# Mutations at the interface of a calmodulin minibinder

Calmodulin is a calcium-sensing protein of eukaryotes. The site considered here lies mainly in its C-terminal lobe, where a hydrophobic surface of phenylalanine, leucine and methionine is bordered by charged residues. The binder is a 93-residue helical protein that lays its second helix across this surface.

Target sequence: MAEQLTEEQIAEFKEAFALFDKDGDGTITTKELGTVMRSLGQNPTEAELQDMINEVDADGNGTIDFPEFLSLMARKMKEQDSEEELIEAFKVFDRDGNGLISAAELRHVMTNLGEKLTDDEVDEMIREADIDGDGHINYEEFVRMMVSK

Starting binder sequence: PKTEAEALREILLGGDPIPVLNLYAHHRVVGEALIRRGVSPRGAADEVEAKLNRHQAIFDELVAEGRVNADVRMAFETVDRHVRIYIDNLRAQ

Computed backbone of the complex, before any changes:
């Protein structure tokens, strides 16, 4: 599997970054990170943005250079690929086309293979995934929830 | 109560790829639970990788015996690939 960004992707990311690198010094502010990412079609949460900032701004100077930005984007793109591929795999095997998996079946897998998980941890995951409490989980939303953590 | 290995064998031999795809959620939740309990991201990655390696050994055995259908094989390989991406991301933190 190709783990690296293509030249076309790097060029696209560089163009977006450059719009916010007003001084031409090769940096953007951490406050601008979300805006740059949104210009590239991403929609990070505030928690995700804070995690990214903490990762690259270890010295607390409030700036991000392009190599740091590129590293963050490479990781984000891998997570998106995982999300899309997993959703497609569920769709291929969703013979009814209803977009749902059984909460009871998911709990069974989590409990039987989750000797390192407490009942409370499994219950919390099932509650988050089964939003309306009807025993069915929208697998598209579930995969997106899992990947964003 | 079943062992982890017995439970996994039942899932892989059951012929249904959906429970196999649910293994992705299992590995992710294990990693996140460890982090919530205070384990470092690298430590969580090591534990998830050890678990995934045990699952893969069982999978490889069943494949060599000709007991895994194509759908289940595709589902498990998809899960393995994407759990390893998660592991790599944890280690990059």
């Amino acid at each position: 599997m190709a783990e690296q960004l293509t030249e076309e992707q790097i060029a696209e990311f560089k163009e977006a970054f450059a719009l916010f690198d007003k001084d031409g010094d090769g940096t953007i502010t951490t406050k601008e990170l979300g805006t740059v990412m949104r210009s590239l079609g991403q929609n990070p949460t505030e928690a995700e943005l804070q995690d990214m900032i903490n990762e690259v701004d270890a010295d607390g100077n409030g700036t991000i250079d392009f190599p740091e930005f590129l590293s963050l984007m490479a990781r984000k793109m891998k997570e998106q690929d995982s999300e899309e591929e997993l959703i497609e795999a569920f769709k291929v095997f969703d013979r009814d086309g209803n977009g749902l998996i059984s909460a009871a079946e998911l709990r069974h897998v989590m409990t039987n293979l989750g000797e390192k998980l407490t009942d409370d941890e499994v219950d919390e995951m099932i509650r988050e995934a089964d939003i309306d409490g009807d025993g069915h989980i929208n697998y598209e939303e579930f995969v997106r929830m899992m990947v964003s953590k | 109560p079943k062992t982890e290995a017995e439970a996994l064998r039942e899932i892989l031999l059951g012929g249904d790829p959906i429970p196999v795809l649910n293994l992705y959620a299992h590995h992710r939740v294990v990693g996140e639970a460890l982090i919530r309990r205070g384990v470092s991201p690298r430590g969580a990655a090591d534990e998830v990788e050890a678990k995934l390696n045990r699952h893969q050994a069982i999978f490889d055995e069943l494949v060599a015996e000709g007991r895994v259908n194509a759908d289940v094989r595709m589902a498990f390989e998809t899960v393995d690939r994407h759990v390893r991406i998660y592991i790599d991301n944890l280690r990059a933190q």

All structures and outcomes below come from computer prediction, with nothing measured in an assay. Each variant is made from, and compared with, the best design so far.

1. R37L changes a helix 2 arginine that forms a salt bridge with target Glu121 and a hydrogen bond to the backbone of target Lys116. The mutation is predicted to weaken binding greatly, and no reliable pose emerges. Leucine can make neither interaction, which probably removes an anchor at the site's edge.

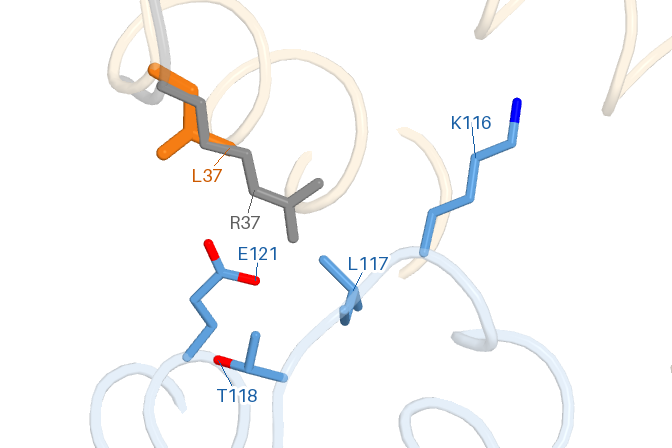
R37L, overlaid on the earlier pose, near target Lys116 and Glu121, with the old side chain gray, the new one orange and target residues blue. Dashes in these pictures mark polar contacts in a single prediction; the text follows the consensus of the predictions, so the two can differ.

2. L21G, A25D and H26A alter the middle of helix 2. Leu21 touches target Ala89, Phe90 and Phe93, Ala25 touches target Phe142, and His26 meets target Met110 and Leu113, hydrogen bonding to the latter's backbone. Predicted affinity falls steeply, leaving the pose uncertain. Lost packing and a charge beside a phenylalanine are both plausible causes.

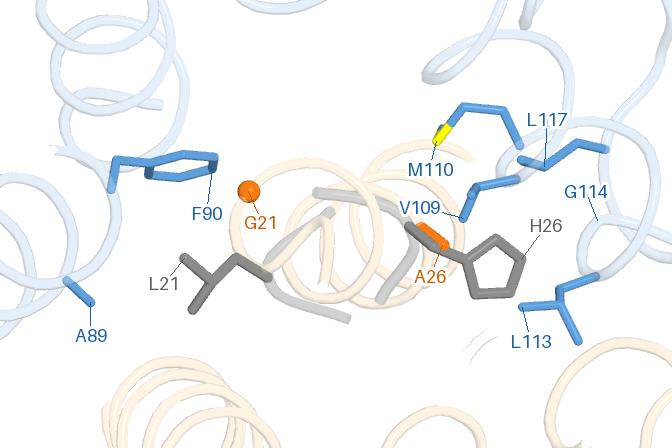
H26A and L21G, overlaid on the earlier pose, near target Ala89, Phe90, Met110 and Leu113.

3. P17W replaces the proline that begins helix 2 and rests against target Phe93. This is predicted to destabilize the complex severely. No trustworthy pose results, but tryptophan may be too bulky here, or the helix may need proline's rigid start.

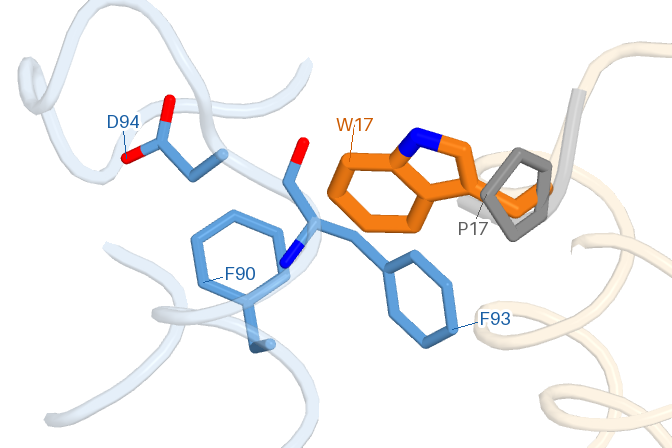
P17W with target Phe90, Phe93 and Asp94.

4. A7M, E47A and D71V fall in three different helices. Ala7 touches target Asn112 and Leu113, Glu47 pairs with target Lys116, and Asp71 lies against target Phe93. Predicted binding is reduced. Met7 also reaches target His108 and Val71 keeps its contact, but the salt bridge disappears, as does the hydrogen bond from binder His82 to target Ser82. These polar losses may outweigh the added packing.

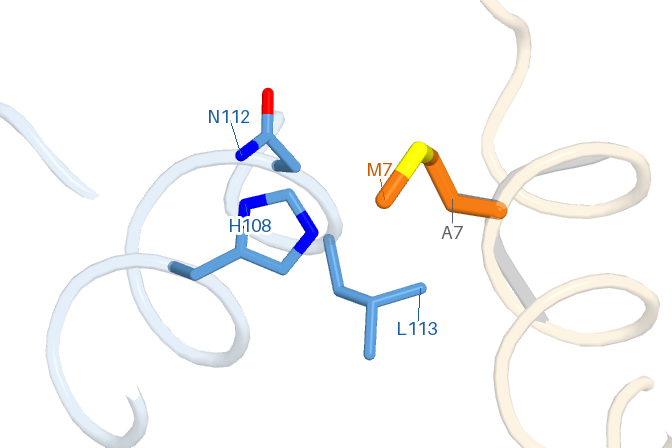
A7M, with the old binder overlaid on the new pose, near target His108, Asn112 and Leu113.

5. L21V, R28Y and N89W come next. Leu21 sits against target Ala89, Phe90 and Phe93, Arg28 touches target Met146 and Val147 and bonds to the Met146 backbone, and Asn89 touches target Arg75. The combination is predicted to diminish binding sharply, with no dependable pose. Valine's shorter reach or the loss of arginine's hydrogen bond could be responsible, though neither is tested alone.

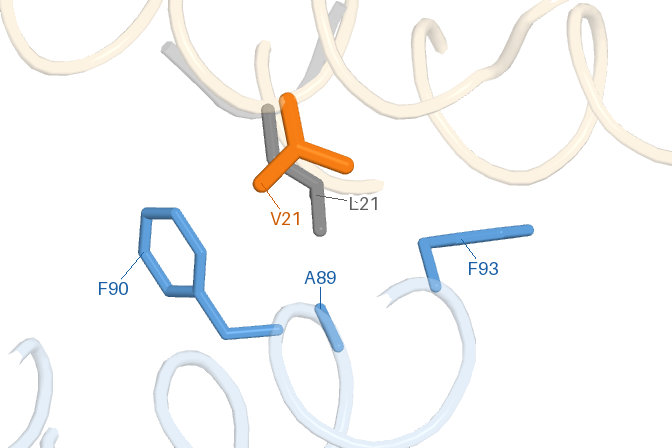
L21V with target Ala89, Phe90 and Phe93.

6. K2P changes a loop residue with no lasting target contact, and E32R a helix 2 residue that only grazes target Lys149. The pair is predicted to strengthen binding. Arg32 forms a salt bridge with target Glu128, despite the like charge of Lys149 nearby, and binder Arg28 gains a hydrogen bond to the backbone of target Val147. The new charge pair is the likelier cause, although it is not isolated. Both mutations are carried forward.

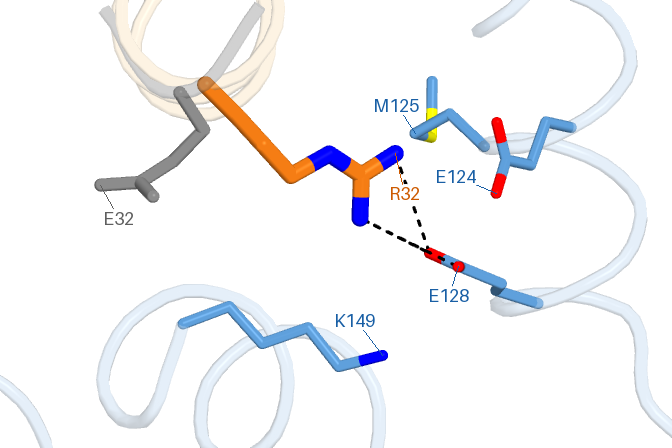
E32R with target Glu124, Met125, Glu128 and Lys149.

7. H26Y enlarges the ring that packs against target Met110 and Leu113 and bonds to the Leu113 backbone. Predicted affinity falls. Tyrosine keeps those interactions and adds target Leu117, but binder Lys51 loses its own bond to the Leu113 backbone and binder Arg28 stops packing on target Val147. The larger ring may shift its neighbors.

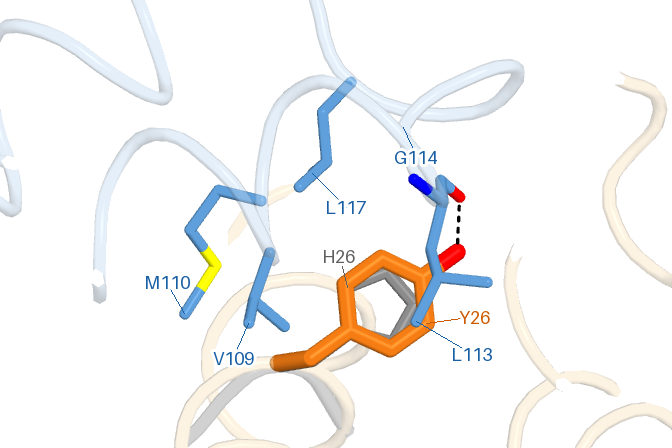
H26Y with target Met110, Leu113 and Leu117.

8. H26R replaces the same histidine, beside target Met110 and Leu113. Predicted binding is essentially unchanged, and histidine stays. Arginine bonds to the backbones of target Val109 and Leu113, while helix 1 gains one contact and loses others. A flexible hydrogen bond donor seems to fit here more easily than tyrosine's rigid ring.

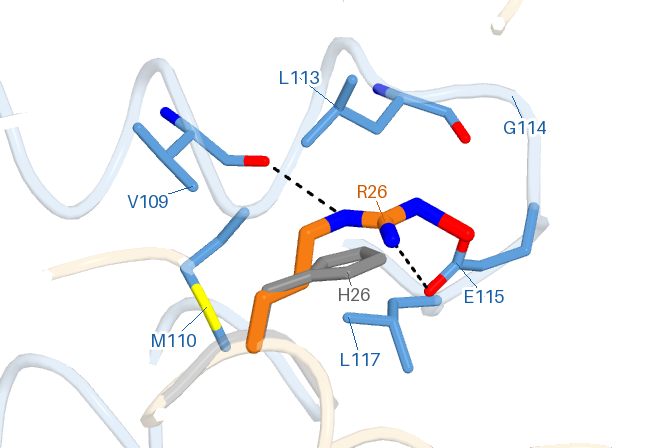
H26R with target Val109, Met110, Leu113 and Glu115.

9. I18Q, Y24D and H55I are combined. Ile18 touches target Phe90 and Phe93, Tyr24 touches target Leu86 and Val147, and His55 brushes target Leu113. A large fall in affinity is predicted, and the binder cannot be placed reliably. Two of the mutations put polar groups against hydrophobic residues, a likely but unseparated cause.

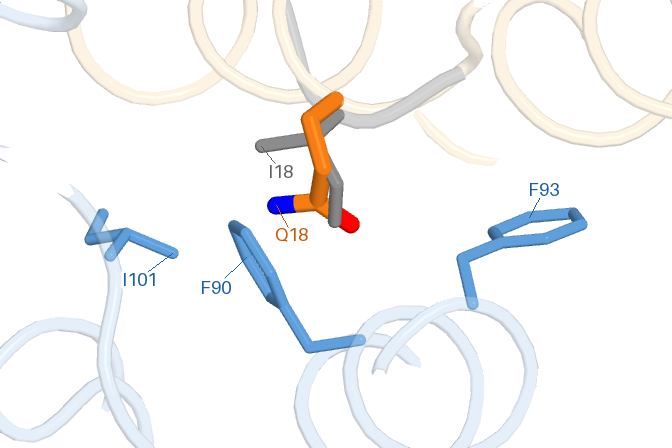
I18Q, overlaid on the earlier pose, near target Phe90, Phe93 and Ile101.

10. P19K changes a proline in slight contact with target Val109, and D71I the aspartate against target Phe93. Together they are predicted to weaken binding greatly. Both new residues keep the old contacts, while binder Ile11 loses target Val109 and Leu113. The local contacts do not explain so large an effect, though removing the proline might alter how helices 1 and 2 sit together.

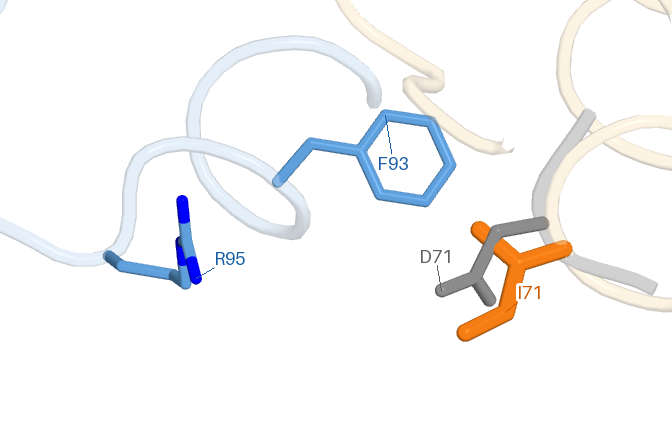
D71I with target Phe93 and Arg95.

11. I18L and L21W alter two residues that share target Phe90 and Phe93, with Leu21 also touching target Ala89. The variant is predicted to destabilize the complex. Trp21 adds target Leu86 and binder Arg36 pairs with target Glu128, but Leu18 loses Phe93, binder Ile11 loses target Leu113, and binder Arg28 loses target Val147. The altered shapes may unseat helix 2.

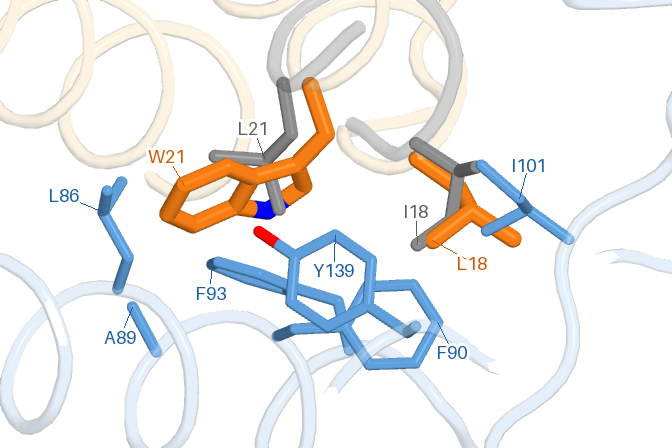
L21W and I18L with target Leu86, Ala89, Phe90 and Phe93.

12. H82Y replaces a helix 4 histidine that hydrogen bonds to target Ser82 and Glu85 and packs against both, as well as target Leu86. Predicted binding is much reduced. Tyrosine retains the Glu85 bond but loses the Ser82 bond and the Leu86 contact, and binder Arg28 loses its bond to target Val147. Histidine's compact ring, with two nitrogens, probably serves both polar partners in a way tyrosine cannot.

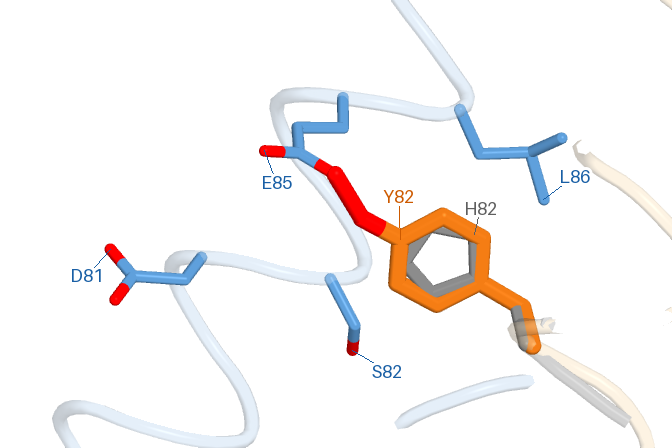
H82Y with target Ser82, Glu85 and Leu86.

13. R81K changes the helix 4 residue that forms a salt bridge with target Glu85. Predicted affinity stays about level, and arginine is retained. Lysine makes the same bridge, suggesting that the charge matters more than the group carrying it.

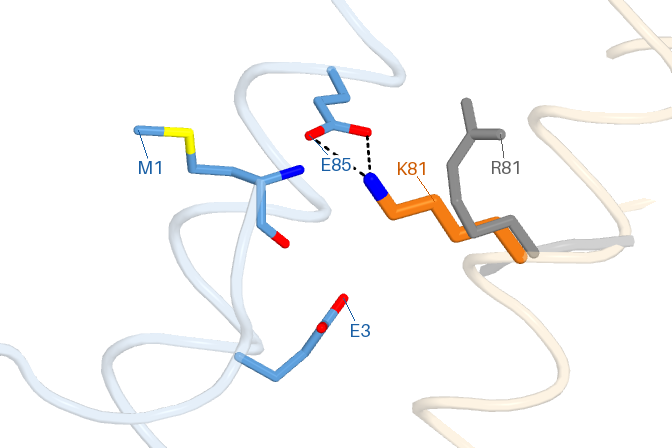
R81K with target Met1, Glu3 and Glu85.

14. P17V puts a small branched residue in place of the proline against target Phe93. It is predicted to diminish binding greatly. Valine still touches Phe93, but binder Ile18 and Leu21 no longer do, and binder Ile11 loses target Leu113. Since valine and tryptophan both fare poorly, bulk alone is an unlikely explanation. Proline probably positions the residues that follow it.

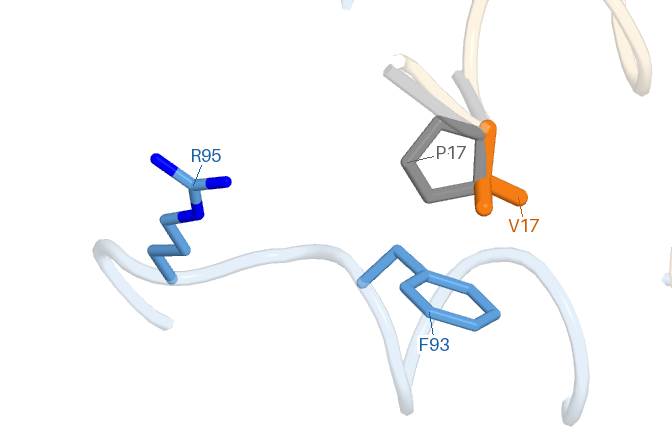
P17V with target Phe93 and Arg95.

15. N89L replaces a helix 4 asparagine that now only skims target Arg75 and Glu79. This is predicted to boost binding. Leu89 packs against Arg75 and hydrogen bonds to it through its own backbone, although binder Ile11 loses target Val109. Leucine favors helices and may suit the hydrocarbon part of the arginine side chain. The mutation is kept.

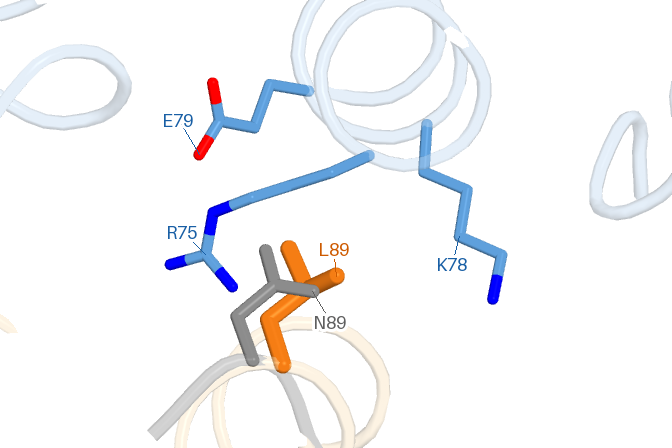
N89L with target Arg75, Lys78 and Glu79.

16. N22F, V29Q and K51Q are made together. Asn22 touches target Leu106 and Val109, Val29 touches target Met110, Leu117 and Met125, and Lys51 bonds to the backbone of target Leu113. Predicted affinity rises. Phe22 additionally reaches target Phe90, Ile101 and Glu105, and Gln29 adds target Met146, while Gln51 gives up the hydrogen bond. Binder Ile11 also regains target Val109. Filling a hydrophobic pocket with phenylalanine is an attractive explanation, but its share cannot be separated. All three mutations are kept.

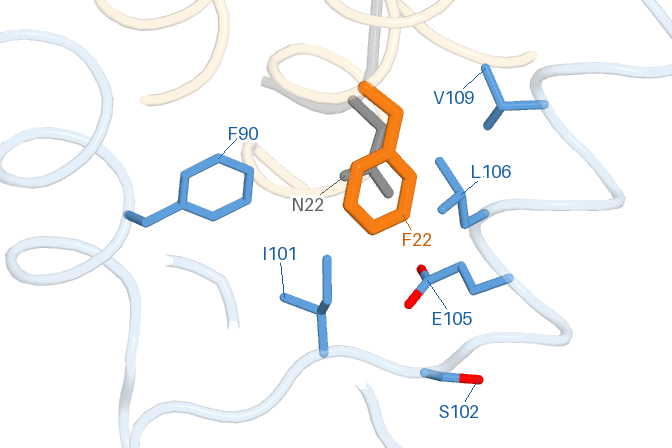
N22F with target Phe90, Ile101, Glu105, Leu106 and Val109.

The best design overall is variant 16, which carries K2P, N22F, V29Q, E32R, K51Q and N89L. It has a confidently modelled interface and is predicted to bind far more strongly than the starting design.

Final binder sequence: PPTEAEALREILLGGDPIPVLFLYAHHRQVGRALIRRGVSPRGAADEVEAQLNRHQAIFDELVAEGRVNADVRMAFETVDRHVRIYIDLLRAQ

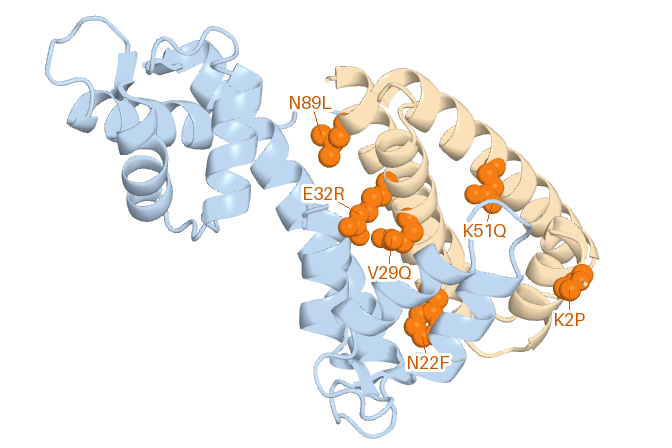
The final complex, with the target pale blue, the binder pale orange and the side chains that differ from the start as orange spheres.

For this site on calmodulin, the predictions favor a closely fitted hydrophobic face on helix 2. Binder Pro17, Ile18 and Leu21 gather around target Phe93, Phe22 reaches toward target Phe90 and Leu106, and Tyr24 and a small Ala25 continue the face. Apart from the proline, these positions were changed only in combinations, so their individual preferences are less certain. Position 26 accepts histidine or arginine beside the backbone of target Leu113.

Around this face, the predictions favor polar residues with specific partners: binder Arg37 for target Glu121, Arg32 for target Glu128, arginine or lysine at 81 for target Glu85, and His82 for target Ser82 and Glu85. Binder Arg28 bonds to the target backbone, and leucine at 89 suits target Arg75. The changes to avoid are replacing Pro17, removing the polar anchor at 37, placing tyrosine at 26 or 82, and probably shrinking the hydrophobic face or adding acidic residues to it. A side chain that gains contacts can still lower predicted affinity when contacts elsewhere are lost.